# Substitutions in a nanobody against a Double Cache domain

The target is a Double Cache domain-containing protein from Methanomicrobiales.

Target sequence: MRTREQVTELVNLTAGAMEKDAPGTIARINAGEHPFWDRENRALYVFVYDTNVTIVAEADNPRLIGVNMKGKTDVAGTPFREQIVEKALAGGTGWVDYIWMIPDRNGVYSKSAYFRRVEGSDSATYIVASGMYTPCAE

Starting nanobody: EVQLQESGGGLVQAGGSLRLSCAASGSTLTPKIMGWYRQAPGKQREVVAVISIDGGRLYVDSVKGRFTISRDNAKNTVYLQMNSLKPEDTAVYYCNVNLDYYGVDEEWGKGTLVTVSS

Predicted complex (target, then binder):
């Protein structure tokens, strides 16, 4: 697992890249390129929402690009994507916790996602995020 | 379109057992996540247990050790074995399936009532 510092560093690096070249950065994220999807820890990846909770970039699953996620929750009913966007618009940065099941692993995990609002080179507002996993408390 | 058929609800005395079943039909895909949720009168619907296609499980704390979720991927069916039932388990139990891990292709059952008398 990665530390909170590694997650925040990845988000901040990505936000900086978005400020300089949002379309190019989005294309690299969606292509699964390093550093936006870590070569050694495949659970460390970037995802990006617009202000309408639409997936702009998803390194982990490109079939989600363009899907609006309003009304969608984790398995416990947490609308974490709406929370990420809402909190990013209100406060710029923060953390959100939710439940995630990983396809290639047994068990259920807590995921903590760090998010950052950024104004891209194209003058659009994006919410850049990445997360880390912990086993759920028993 | 996925359709869900729930069974196994009913009235049982405290300390008793029930087994809920829910079969998913209308899709050739095996659901990635199947689960049981419940709603007691005057309360929000809450997760009871979920199981992923590869056997990962989540239980709410109040049912750990008493309830067991399982699934039969060949039949697209999820089960909830409910033992040592308590009056506070009284609720409408809803089956839920997701064809993905992201909550996009989700379907709910109509619910089955479980009543636990003291």
């Amino acid at each position: 697992m990665r530390t909170r510092e590694q997650v925040t560093e990845l988000v901040n690096l990505t936000a900086g890249a978005m400020e300089k070249d949002a379309p190019g950065t989005i294309a690299r994220i969606n292509a699964g390129e390093h550093p936006f999807w870590d070569r050694e820890n495949r659970a460390l990846y970037v995802f990006v929402y617009d202000t309408n909770v639409t997936i702009v970039a998803e390194a982990d699953n490109p079939r989600l690009i363009g899907v609006n996620m309003k009304g969608k929750t984790d398995v416990a009913g947490t609308p974490f994507r709406e929370q990420i966007v809402e909190k990013a618009l209100a406060g710029g940065t923060g953390w959100v916790d939710y439940i995630w099941m990983i396809p290639d692993r047994n068990g259920v995990y807590s995921k903590s996602a760090y998010f950052r609002r950024v104004e891209g080179s194209d003058s659009a507002t994006y919410i850049v995020a990445s997360g880390m996993y912990t086993p759920c408390a028993e | 379109e996925v359709q869900l058929q729930e069974s196994g609800g009913g009235l049982v005395q405290a300390g008793g057992s029930l087994r809920l079943s829910c079969a998913a039909s209308g899709s050739t895909l095996t659901p990635k996540i199947m689960g049981w949720y419940r709603q007691a009168p005057g309360k929000q619907r809450e997760v009871v247990a979920v199981i992923s296609i590869d056997g990962g499980r989540l239980y709410v704390d109040s049912v750990k050790g008493r309830f067991t979720i399982s699934r039969d991927n060949a039949k697209n069916t999820v089960y909830l074995q409910m033992n040592s039932l308590k009056p506070e388990d009284t609720a409408v139990y809803y089956c839920n399936v997701n064809l993905d891990y992201y909550g996009v292709d989700e379907e709910w059952g109509k619910g089955t009532l479980v009543t636990v008398s003291s």

Numbering is sequential along each chain. Every structure and effect described here is computed, and none is measured.

The nanobody's I33 (CDR1), V50 and S52 (CDR2) cover target V75 and M101, while L58 meets V108. Framework Y37 hydrogen-bonds to the V75 backbone, and V47 touches A76. In CDR3, Y101 lies against target M101 and P103, Y102 reaches D60, N61, L64, R81 and W100, and V104 meets M69 and K72.

Each variant changes the nanobody and is compared with the reference, the best design so far.

## I33L and R57L

Problem: What follows from placing leucine at both positions?

Solution: Computed binding is about unchanged. L33 keeps target M101 but loses V75, and L57, like the arginine, only grazes the target. The pair is tolerated but not kept.

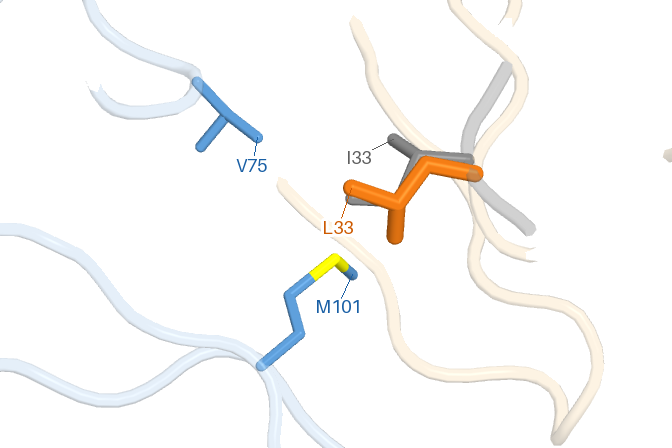
I33L beside target V75 and M101, with the old side chain gray, the new one orange and the target blue. Throughout, dashed lines are the polar contacts of just the one model drawn; the text counts only contacts that most of the models share.

## V50E

Problem: How does glutamate fare at this CDR2 position?

Solution: The variant is predicted to bind far more weakly. Valine rests on target V75, and a charge is probably costly against that nonpolar surface, though the new pose is too uncertain to confirm this.

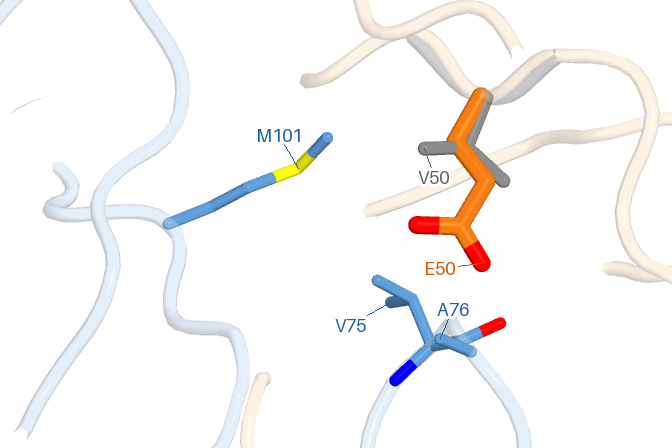
V50E laid onto the earlier pose, near target V75, A76 and M101.

## G56N

Problem: What does asparagine do in place of this CDR2 glycine?

Solution: Predicted binding holds roughly level. Glycine skims target M101, G107 and V108, whereas asparagine settles against N106. Nanobody Y102 loses its hydrogen bond to D60, perhaps offsetting that contact. G56 stays.

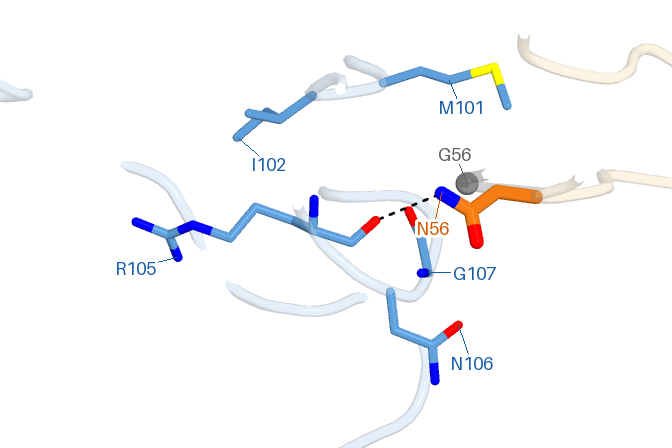
G56N near target M101, N106 and G107.

## G56A

Problem: And alanine at the same position?

Solution: The variant is predicted to bind more tightly. Alanine rests on target G107, which glycine only brushes, suggesting that a methyl group fills a small gap. This becomes the reference.

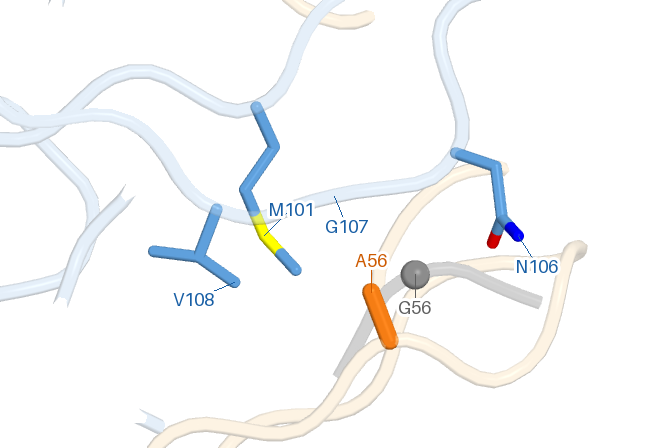
G56A near target N106, G107 and V108.

## V104I

Problem: What is the effect of an extra carbon at this CDR3 position?

Solution: Computed binding goes down. Isoleucine contacts target L64 instead of M69. Nanobody Y101 loses M101, although D54 gains P103, so the longer side chain may shift how the loops sit.

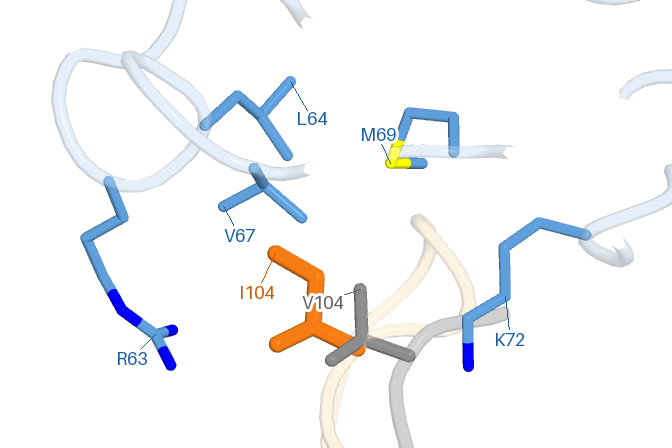
V104I near target L64, V67 and M69.

## S52W and Y102R

Problem: What happens with tryptophan in CDR2 and arginine in CDR3?

Solution: The pair is predicted to bind much worse, and no reliable pose emerges. Tryptophan may crowd target M101, where serine fits. Arginine gives up a ring that hydrogen-bonds to N61 and lies against L64 and W100. Either could be responsible.

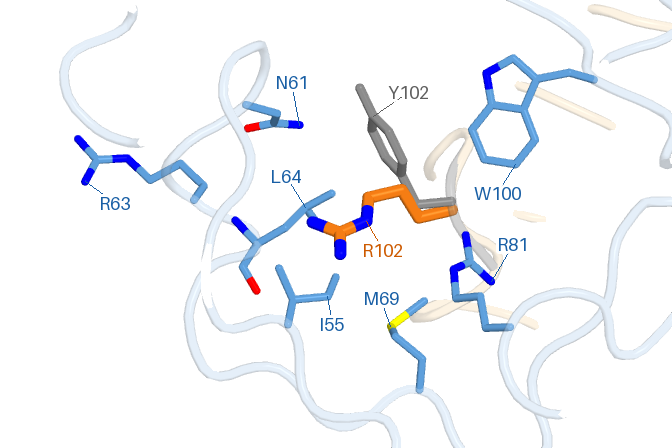
Y102R laid onto the earlier pose, near target N61, L64, R81 and W100.

## V50G

Problem: What if position 50 has no side chain?

Solution: Computed binding drops sharply, leaving the pose uncertain. Valine covers target V75 and M101 in the reference, so glycine probably leaves a hollow there and may loosen the nanobody's backbone.

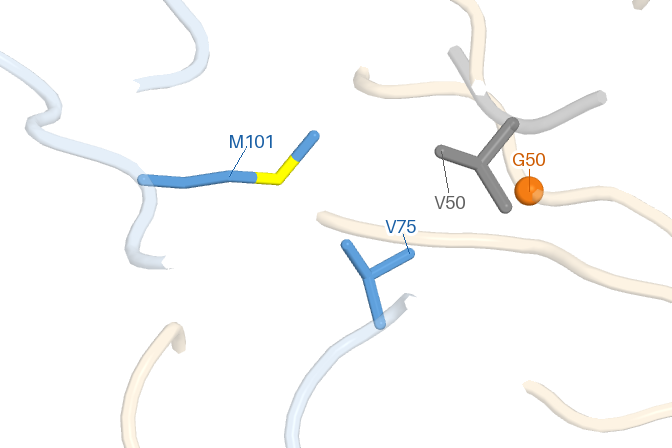
V50G near target V75 and M101.

## I33S

Problem: How does serine compare with isoleucine in CDR1?

Solution: The variant is predicted to bind far more weakly, with no dependable pose. A small polar residue probably cannot cover target V75 and M101. The earlier tolerance of leucine, alongside R57L, also suggests a need for nonpolar bulk.

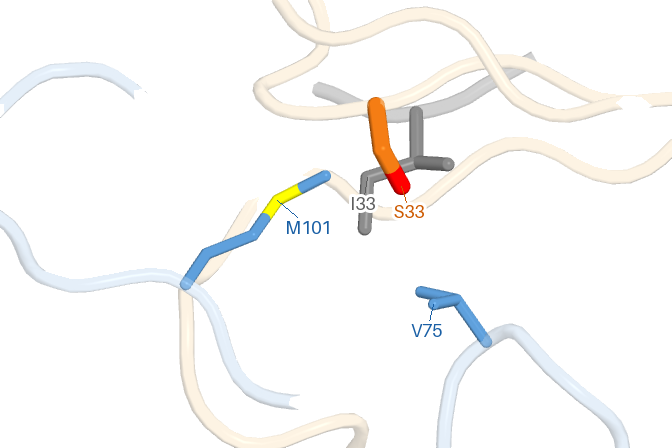
I33S near target V75 and M101.

## S52N and A56F

Problem: What do two larger CDR2 side chains do?

Solution: This variant is predicted to bind worse. N52 still touches target M101, and F56 reaches N106 as well as G107. These contacts do not explain the decline, and neither substitution is tested alone.

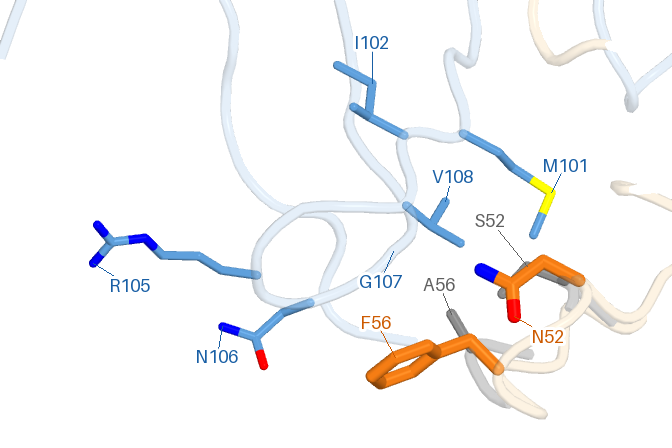
A56F and S52N near target M101, N106 and G107.

## Y101W and E106T

Problem: How do tryptophan and threonine fare together in CDR3?

Solution: Computed binding goes up. W101 keeps tyrosine's partners, target M101 and P103, and nanobody V104 regains a backbone hydrogen bond to K72. Position 106 has no lasting contact before or after. The broader ring may cover its nonpolar partners better, but the two effects cannot be separated. Both substitutions enter the reference.

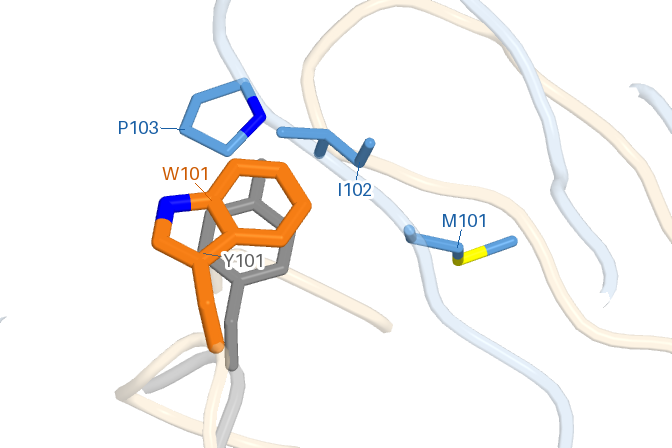
Y101W near target M101, I102 and P103.

## A56S

Problem: What does adding a hydroxyl at position 56 do?

Solution: The variant is predicted to bind more weakly. Serine keeps the contact with target G107 and adds a hydrogen bond to its backbone. That bond may not repay the cost of stripping water from the hydroxyl.

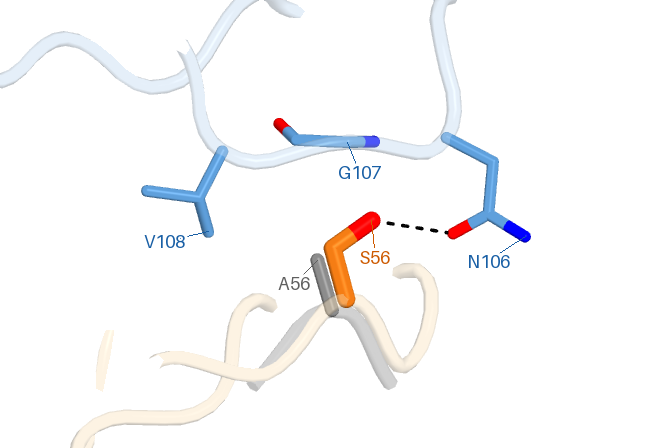
A56S near target N106, G107 and V108.

## Y102S

Problem: What happens when serine replaces this CDR3 tyrosine?

Solution: Computed binding falls. Serine retains target L64 and the backbone hydrogen bond to R81, but loses W100 and N61, including the hydrogen bond to the latter. The ring's reach appears to matter.

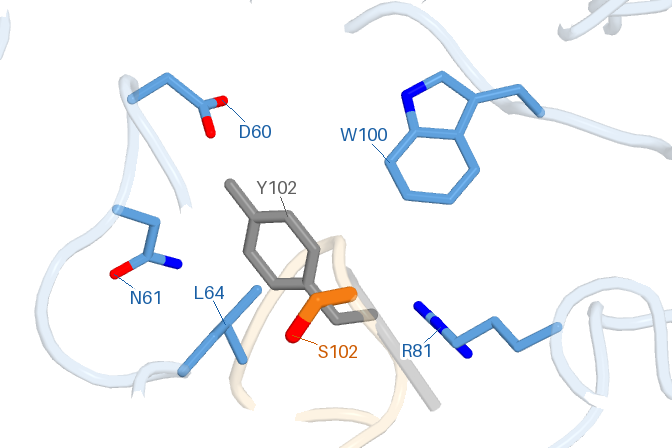
Y102S near target N61, L64, R81 and W100.

## V50P

Problem: How does proline behave at position 50?

Solution: The variant is predicted to bind better and becomes the reference. Proline keeps target V75 but releases M101, while nanobody D54 gains contact with P103 and a hydrogen bond to the D104 backbone. Unlike glutamate or glycine, proline offers a compact nonpolar side chain, and its rigidity may reposition CDR2.

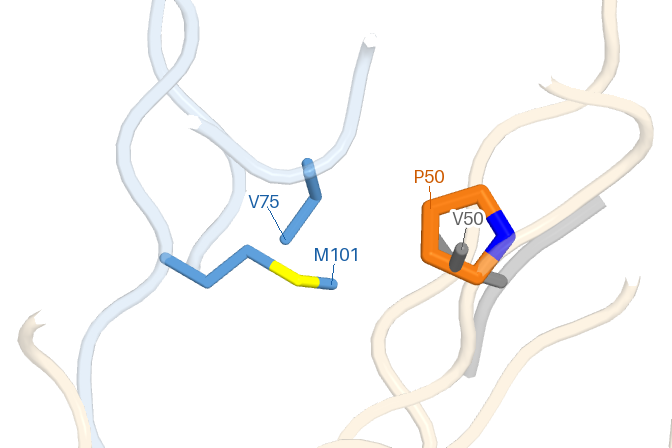
V50P near target V75 and M101.

## G103Y

Problem: What does tyrosine do in place of this CDR3 glycine?

Solution: Computed binding stays about the same. Glycine only skims target K72 and T73. Tyrosine lies against T73, D74, V75, F80 and W100 and hydrogen-bonds to the backbones of I99 and M101. Why this brings no gain is unclear, and G103 stays.

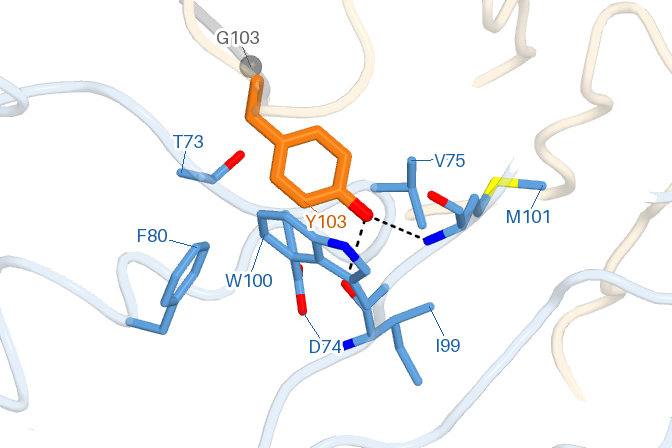
G103Y among target T73, V75, F80, I99, W100 and M101.

## L29R and A56N

Problem: What follows from arginine in CDR1 with asparagine in CDR2?

Solution: The pair is predicted to bind much more weakly. Position 29 has no lasting target contact either way. A56 rests on target N106 and G107 and shares a backbone hydrogen bond with R105. N56 hydrogen-bonds to the R105 and G107 backbones but no longer nestles against G107. Nanobody D54 stops packing against P103 and D104, while P50 gains M101. CDR2 may be displaced, though L29R could also contribute.

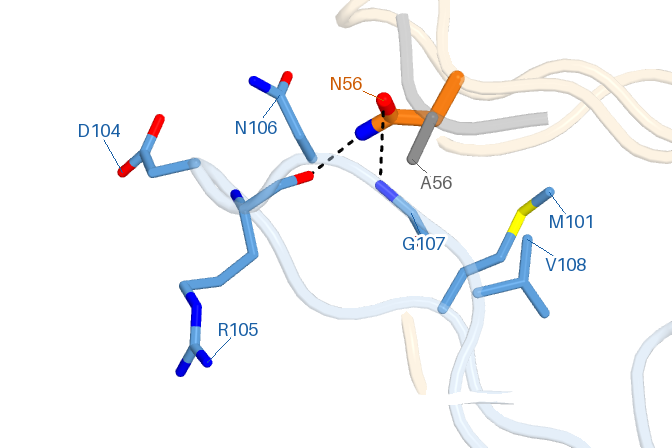
A56N near target D104, R105, N106 and G107.

## D54H and G55A

Problem: What is the effect of changing these CDR2 neighbours together?

Solution: Computed binding goes down steeply. H54 hydrogen-bonds to the target P103 backbone but gives up aspartate's snug contact with P103 and D104 and its bond to the D104 backbone. Position 55 only grazes the target, and P50 gains M101. The turn may need aspartate's fit, glycine's flexibility or both.

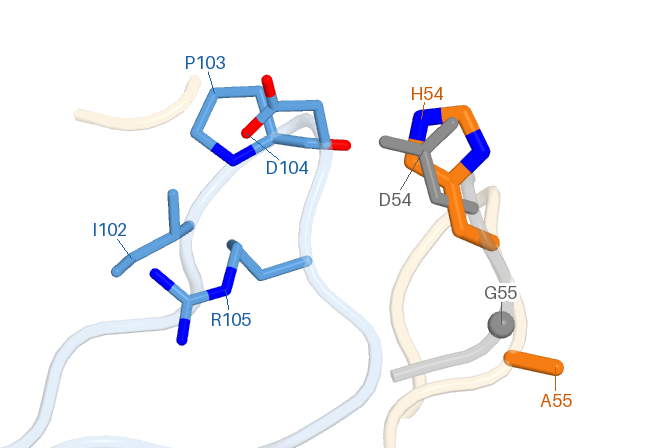
D54H and G55A near target P103, D104 and R105.

## What the target asks of a binder

The best design carries V50P, G56A, Y101W and E106T. It is predicted to bind far better than the start, with a confidently modelled interface.

Final nanobody: EVQLQESGGGLVQAGGSLRLSCAASGSTLTPKIMGWYRQAPGKQREVVAPISIDGARLYVDSVKGRFTISRDNAKNTVYLQMNSLKPEDTAVYYCNVNLDWYGVDTEWGKGTLVTVSS

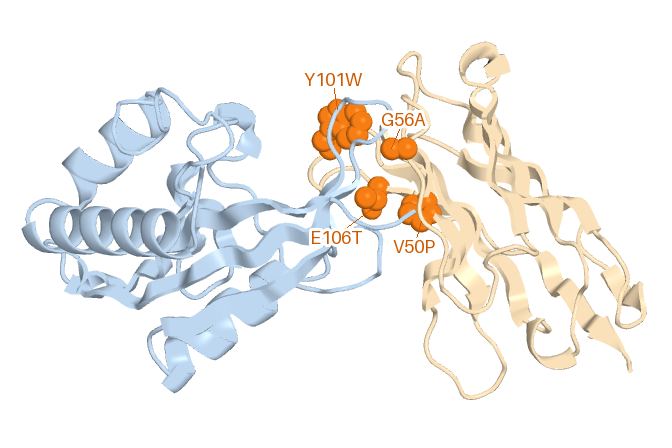
The final complex, with the target pale blue, the nanobody pale orange and the side chains that differ from the start as orange spheres.

The predictions favor nonpolar cover for target V75 and M101, from an isoleucine-sized residue at nanobody position 33 and proline, ahead of valine, at 50. Framework Y37 and V47 border this patch. Along the target loop from P103 to G107, they favor D54 and G55, with a small nonpolar alanine at 56.

In CDR3, they favor tryptophan at 101, tested only with T106, against target M101 to P103. Tyrosine at 102 suits N61, L64 and W100, and valine at 104 suits V67 and M69.

They disfavor charge or glycine at 50, serine at 33, 56 or 102, and isoleucine at 104. Added contacts and hydrogen bonds do not by themselves improve predicted binding.